# Changing a nanobody against flagellar FliJ, round by round

The nanobody covered a helical surface of the flagellar protein FliJ from Alphaproteobacteria, where acidic side chains lay among exposed phenylalanines. Every structure and binding outcome described here came from computation, not experiment.

Target sequence: MTKPRDIFQRLALREKMTVMARAETIRTLDDEHKKISNIGDKLTEMADNTRPHPGLTSMMSLRAAQHYGGKISEQLKVIEQRMSFLEDEINEERFTLGTALNRQNRAEEKSRQYQLTKREEKQEKAETDIPRAHHPKG

Starting nanobody: DVQLVESGGGVVQPGGSLRLSCVASGYTSGIHRMGWYRQAPGKEREKVAHINIYGSTAYADSAKGRFTISRDESKNTVYLQMNSLRPEDTAAYYCRAANRADWKIYWGQGTLVTVSS

Backbone model:
Amino acid sequence: MTKPRDIFQRLALREKMTVMARAETIRTLDDEHKKISNIGDKLTEMADNTRPHPGLTSMMSLRAAQHYGGKISEQLKVIEQRMSFLEDEINEERFTLGTALNRQNRAEEKSRQYQLTKREEKQEKAETDIPRAHHPKG
Amino acid sequence: DVQLVESGGGVVQPGGSLRLSCVASGYTSGIHRMGWYRQAPGKEREKVAHINIYGSTAYADSAKGRFTISRDESKNTVYLQMNSLRPEDTAAYYCRAANRADWKIYWGQGTLVTVSS
């Protein structure tokens, strides 16, 4: 890790660390979202397998199929809720990342302006102290 | 389940200040982020600010520099300090909590803020 040269560079580094951390969290949430989506796909396949077969006409077979379909439907609602939660979390992390990135960019710009001003002050002092000092170019 | 109760809304003049509070109760140990949203009449609900359990905050552009979100040490109460209020800040303000333990997003009932002469 390079040492920061000024307070604005320290602030920029802090925000960069936040950006990196938020990006890693987003990746983890996306992986989790994919895992939950796969579980939902398997439950959908199970629901298709529990539908009444055309040759099944008994009232007990119909009730059993309705019961199992109802249980799978309840689980699919849970899966949809979890996926919606993860999508919201990803959006919240993207919001936080965007804020930190903007602050990083502003701090880096302030550091560049600070360093330019500091170099101009040094040059002006050198010209005052040395008779042959170069004329400031602006 | 989690219950969120907002308070602190009211009527203020432009340039005034209000402090909103949101108290979370119930199964609060899994809450990792709380925030404020607002909805003006005829408009979609929009984010204002949020804070996580580590104190990290983020603000919408409309709130930056004027609003401050904070959380008490118990982490069950979140505040929104609103300064330099403008008529366009008039809205119902809602507390939102994301609870990772039960995978649920909770909303409060809302508190009305009116900024008018």

Residues are numbered sequentially along each chain, not by an antibody scheme. At the start, all three of the binder's variable loops (CDRs) touched the target, as did its framework residues Y37 and K47. Each round began from the best design so far, the current lead.

## Round 1: Y59Q

The binder's Y59, in CDR2, only grazed target F95 and T99. Relative to the current lead, Y59Q made the predicted interaction neither stronger nor weaker, and it was not kept. Glutamine grazed the same residues, suggesting that the ring had contributed little.

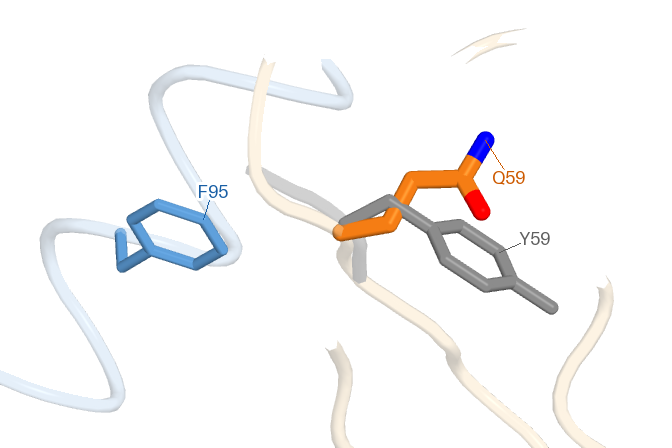
Y59Q beside target F95, with the old side chain gray, the new one orange and the target blue. The close-ups each come from a single predicted structure, whose polar contacts are dashed; a bond that most other predictions lack is treated as absent in the text.

## Round 2: W103R

In CDR3, W103 lay against target R82, F85 and L86, with a backbone hydrogen bond to Q81. W103R was a large predicted loss for binding. The variant could not be placed reliably, perhaps because arginine lacked the broad ring and brought positive charge near target R82.

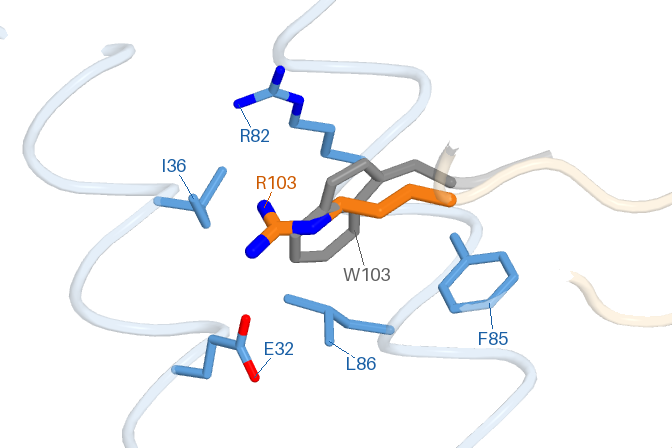
W103R laid onto the earlier pose, near target R82, F85 and L86.

## Round 3: H50F, N99M and D102N

The binder's H50, in CDR2, hydrogen-bonded to target E92 and T96, while CDR3's N99 and D102 brushed target F85 and Q81, respectively. Modelling suggested that, upon H50F, N99M and D102N, the binder lost much of its affinity. No dependable pose emerged. Phenylalanine cannot make histidine's hydrogen bonds, a plausible cause that was never isolated.

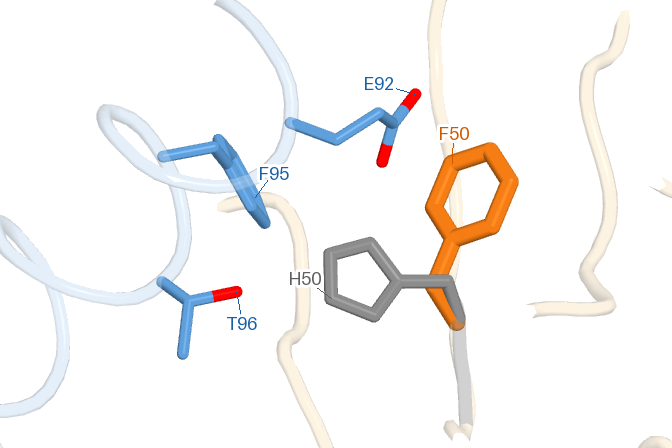
H50F laid onto the earlier pose, near target E92, F95 and T96.

## Round 4: R33M, R96K and R100D

These binder arginines formed salt bridges: R33 (CDR1) with target E89 and E93, R96 (CDR3) with target E92, and R100 (CDR3) with target E32. The R33M, R96K and R100D variant was compared with the current lead, and its predicted binding was judged far worse. Its placement was uncertain. Shedding positive charge probably suited this acidic surface poorly.

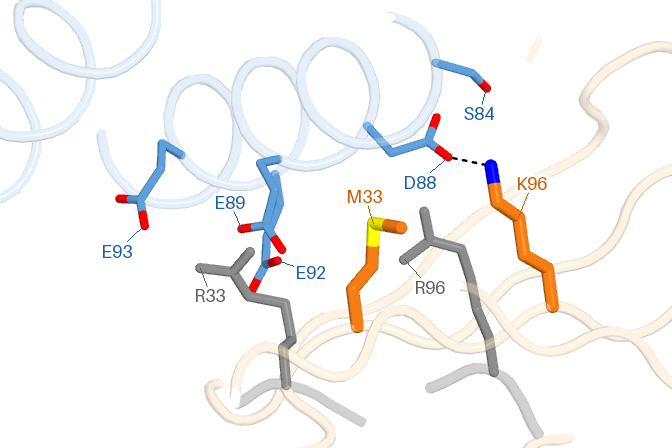
R33M and R96K near target D88, E89, E92 and E93.

## Round 5: H32Y and S56K

CDR1's H32 rested on target F85 and hydrogen-bonded to E89, whereas CDR2's S56 had no steady partner. The prediction for H32Y with S56K was a probable impairment. Without a trustworthy pose, the effects of a larger ring and an added charge could not be told apart.

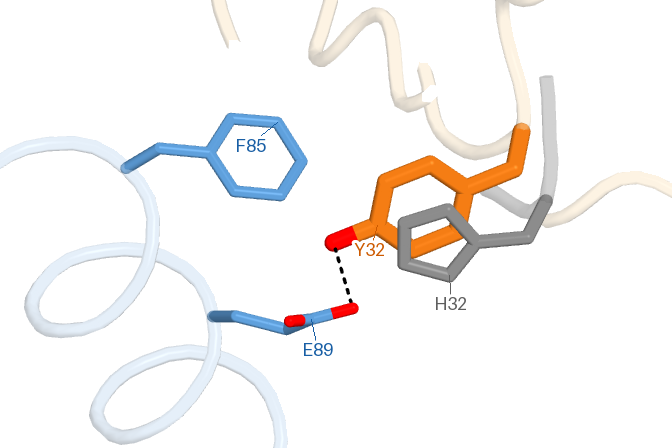
H32Y beside target F85 and E89.

## Round 6: Y59H and R100M

The binder's Y59 was peripheral, while R100 leaned on target F85 and paired with E32. Relative to the current lead, Y59H with R100M made the predicted interaction far weaker. No convincing complex formed. Since position 59 had tolerated glutamine, losing the arginine seemed the likelier cause.

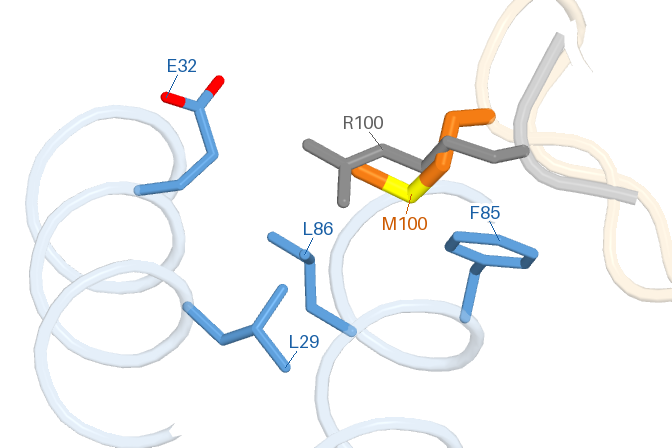
R100M near target L29, E32, F85 and L86.

## Round 7: R33M

Besides pairing with target E89 and E93, the binder's R33 lay against target E92. R33M alone was a predicted loss for binding. The pose was again unresolved, but methionine's inability to make salt bridges or good hydrogen bonds offered a likely reason. The starting design remained the current lead.

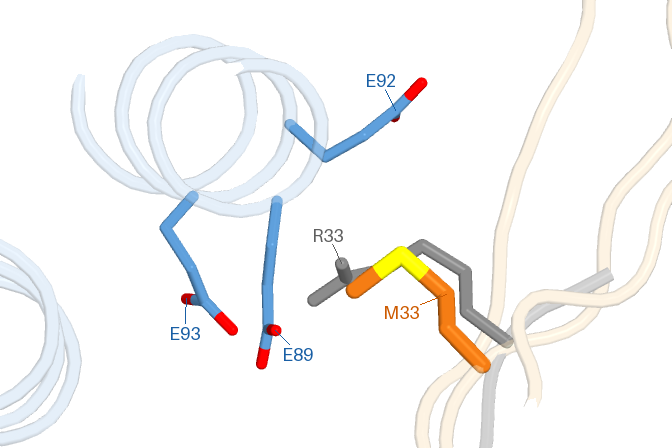
R33M beside target E89, E92 and E93.

## Round 8: R96K, A98G and D102E

In CDR3, R96 paired with target E92, A98 sat on target F85, and D102 skimmed target Q81. Modelling suggested that, upon R96K, A98G and D102E, the binder gained affinity, and all three were carried forward.

K96 bridged target D88 as well as E92, E102 made a backbone hydrogen bond to target Q81, and G98 hardly reached target F85. The new polar contacts may have outweighed the lost methyl group, though no single change could be credited.

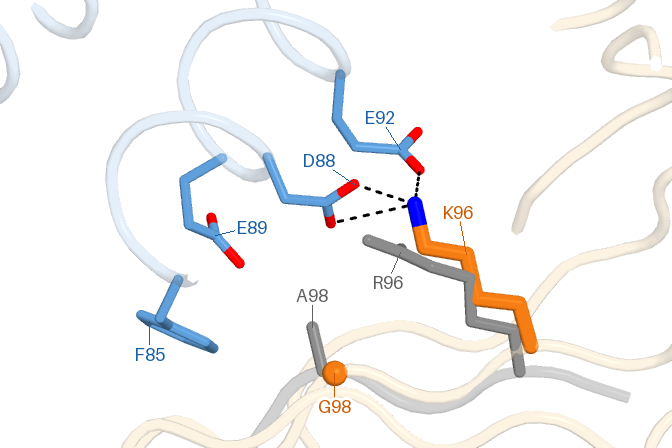
R96K and A98G near target F85, D88, E89 and E92.

## Round 9: S56E

The binder's S56 had no lasting contact with the target. The S56E variant was set against the current lead, and its predicted binding was judged better, so it took over.

E56 formed a salt bridge with target R22 and hydrogen-bonded to T18. Its neighbour T57 gained hydrogen bonds to target R103, although some contacts with target Q81 disappeared. Glutamate probably anchored CDR2 at a basic spot beside the acidic face, which would also fit the poorer result with lysine in round 5.

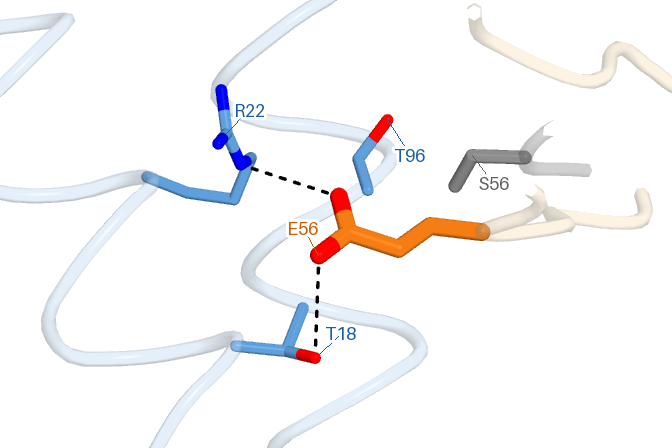
S56E near target T18, R22 and T96.

## Round 10: R33Y and G98A

The binder's R33 now paired with target E89 and lay against E92, while G98 had no steady contact. R33Y with G98A was computed to be a probable improvement, and became the current lead.

Y33 spread across target E92, E93 and T96, hydrogen-bonding to E93 and T96. The restored A98 met target F85, while binder H32 let go of target E89. Either change could have helped: tyrosine combines a flat surface with a hydroxyl that methionine lacked, and alanine adds nonpolar contact.

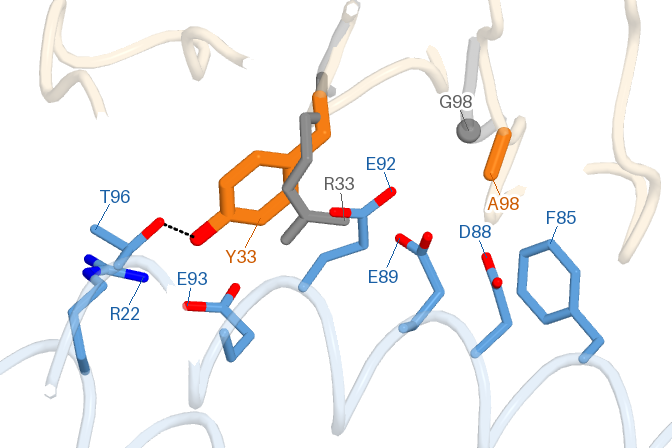
R33Y and G98A near target F85, E92, E93 and T96.

## Round 11: Y59Q and K96R

The binder's Y59 brushed target F95 and R103, and K96 bridged target D88 and E92. Relative to the current lead, Y59Q with K96R left the predicted interaction about as strong, and neither was adopted. R96 paired with target E89 and E92, apparently trading one acidic partner for another, while Q59 stayed marginal.

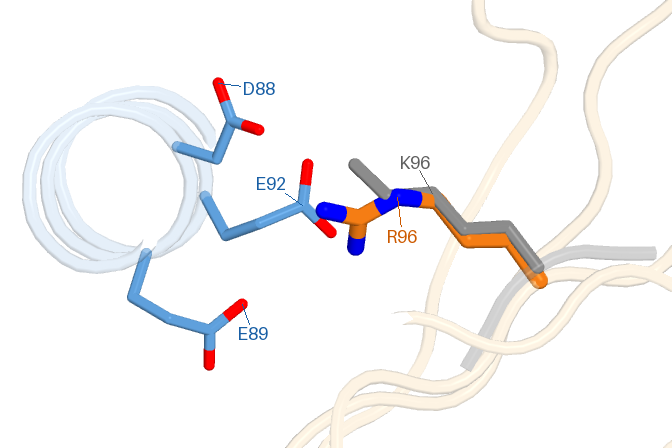
K96R beside target D88, E89 and E92.

## Round 12: Y59Q, K96R and R100K

The previous pair was tried again with R100K. In the current lead, R100 rested on target F85 and formed salt bridges with E89 and E93. The combination was predicted to be binding-neutral and was set aside. K100 kept only its contact with target F85, and R96 paired with target E92. The contacts did not explain why losing salt bridges cost so little.

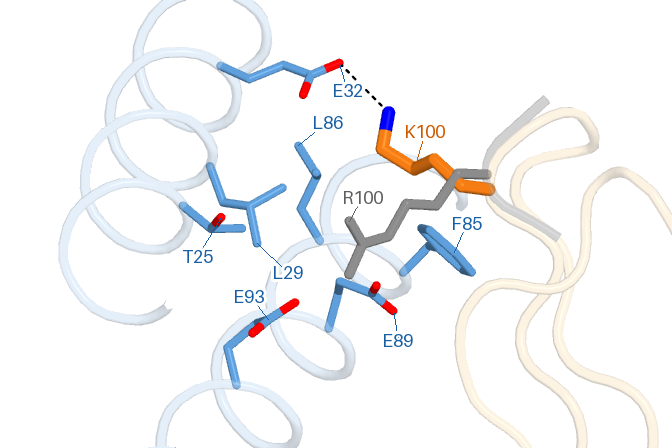
R100K near target F85, E89 and E93.

## Round 13: Y54V, E56F and R100G

In CDR2, Y54 lay against target R22 and E56 held target T18 and R22, while R100 spanned target F85, E89 and E93. Modelling suggested that, upon Y54V, E56F and R100G, the binder lost a great deal of affinity. No reliable pose remained, plausibly because charge pairing and packing had been stripped from two loops at once.

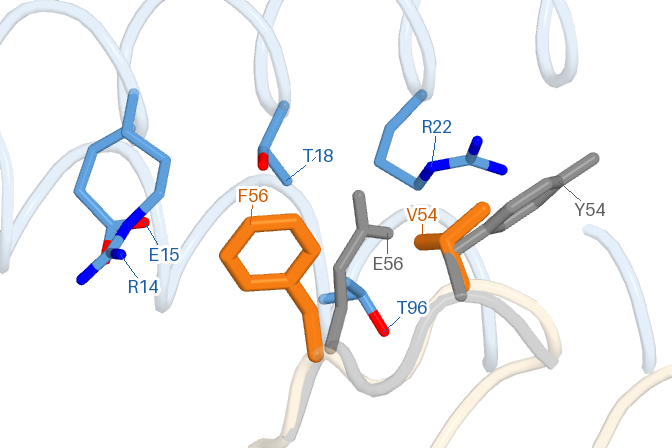
E56F and Y54V laid onto the earlier pose, near target T18 and R22.

## Round 14: Y33K and T57Q

The binder's Y33 covered target E92, E93 and T96, and T57 hydrogen-bonded to target R103. The Y33K and T57Q variant was weighed against the current lead, and its predicted binding was judged far worse.

K33 formed salt bridges with target E89 and E92, but Q57 found no steady partner, and other CDR2 contacts with target T18, R22 and T99 were lost. New charge pairs apparently could not make up for the missing ring and loosened loop.

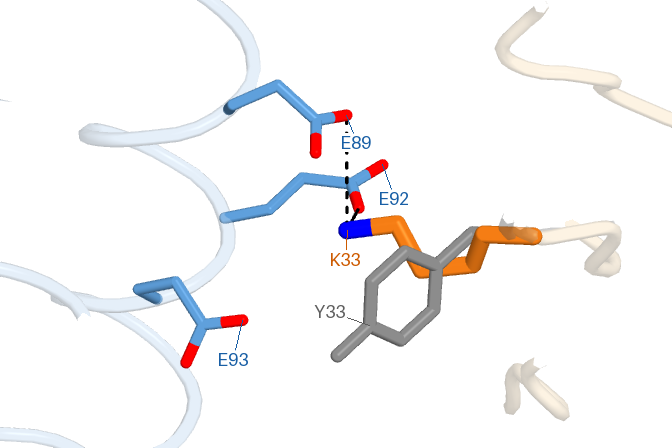
Y33K near target E89, E92 and E93, with the old binder laid onto the new pose.

## Round 15: R100K

The binder's R100, which touched target F85 and bridged E89 and E93, was now changed alone. The prediction for R100K was a probable impairment. Lysine retained target F85 and E89 but not E93, and binder Y33 lost hold of target T96. Arginine's longer, forked side chain may have mattered, though round 12 suggested that this depended on the accompanying residues.

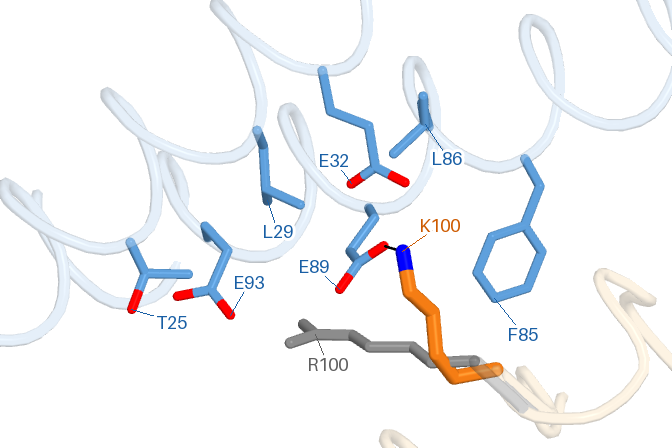
R100K beside target F85, L86, E89 and E93.

## Round 16: A98I and I105F

CDR3's A98 and I105 both sat against target F85, with I105 also touching target D88. Relative to the current lead, A98I with I105F made the predicted interaction far weaker. The variant had no settled placement, and its bulkier side chains may have crowded the target's ring.

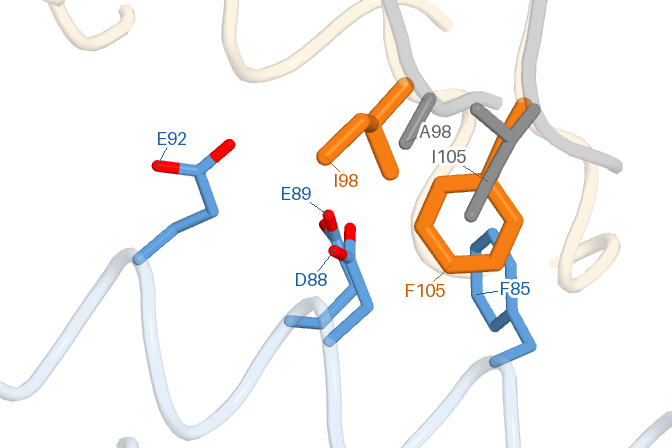
I105F and A98I laid onto the earlier pose, near target F85 and D88.

## Round 17: Y33N, Y54M and T57I

The binder's Y33 lay across target E92, E93 and T96, Y54 met target R22, and T57 engaged target R103. Together, Y33N, Y54M and T57I were a predicted loss for binding. N33 hydrogen-bonded to target E89 instead, M54 made no lasting contact, and I57 kept only the backbone bond to target R103. Losing both rings and the threonine hydroxyl probably thinned the interface.

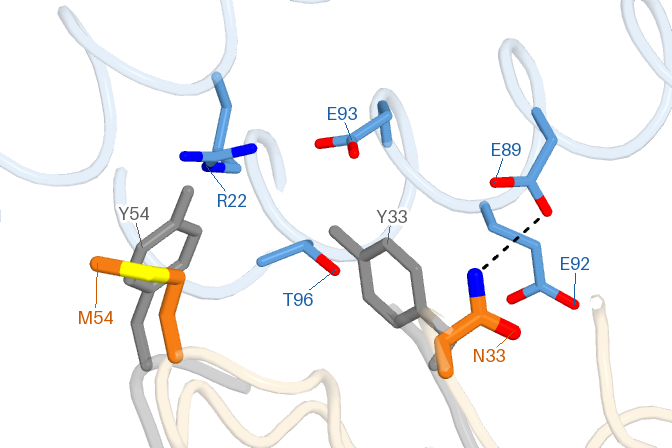
Y33N and Y54M near target R22, E89, E93 and T96.

## The resulting design

The round 10 design was the best overall, with a confidently modelled interface and far better predicted binding than the start. It carried R33Y, S56E, R96K and D102E, position 98 having returned to alanine.

Final nanobody: DVQLVESGGGVVQPGGSLRLSCVASGYTSGIHYMGWYRQAPGKEREKVAHINIYGETAYADSAKGRFTISRDESKNTVYLQMNSLRPEDTAAYYCKAANRAEWKIYWGQGTLVTVSS

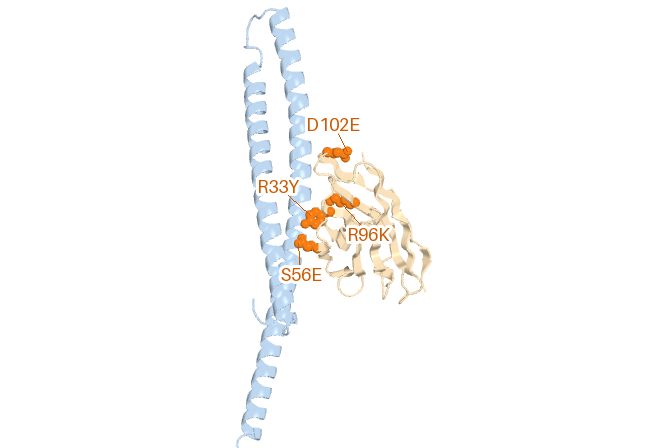
The final complex, with the target pale blue, the binder pale orange and side chains that differ from the start as orange spheres.

## What the target wanted from a binder

Along the target's acidic stretch from D88 to E93, the predictions favored hydrogen-bond donors and well-placed positive charges. On the binder, that meant tyrosine at 33, lysine or arginine at 96 and preferably arginine at 100, with Y37, K47 and H50 gathered around target E92.

Near target F85, they favored the binder's broad W103 beside a small A98 and I105. Toward target R22 and R103, they favored glutamate at binder position 56, accompanied by aromatic Y54 and hydrogen-bonding T57.

The predictions disfavored arginine at binder position 103 and methionine at 33. Less certainly, because the changes came in groups, they argued against extra bulk at 98 and 105, a nonpolar ring at 50 or 56, and removing the positive charge at 100.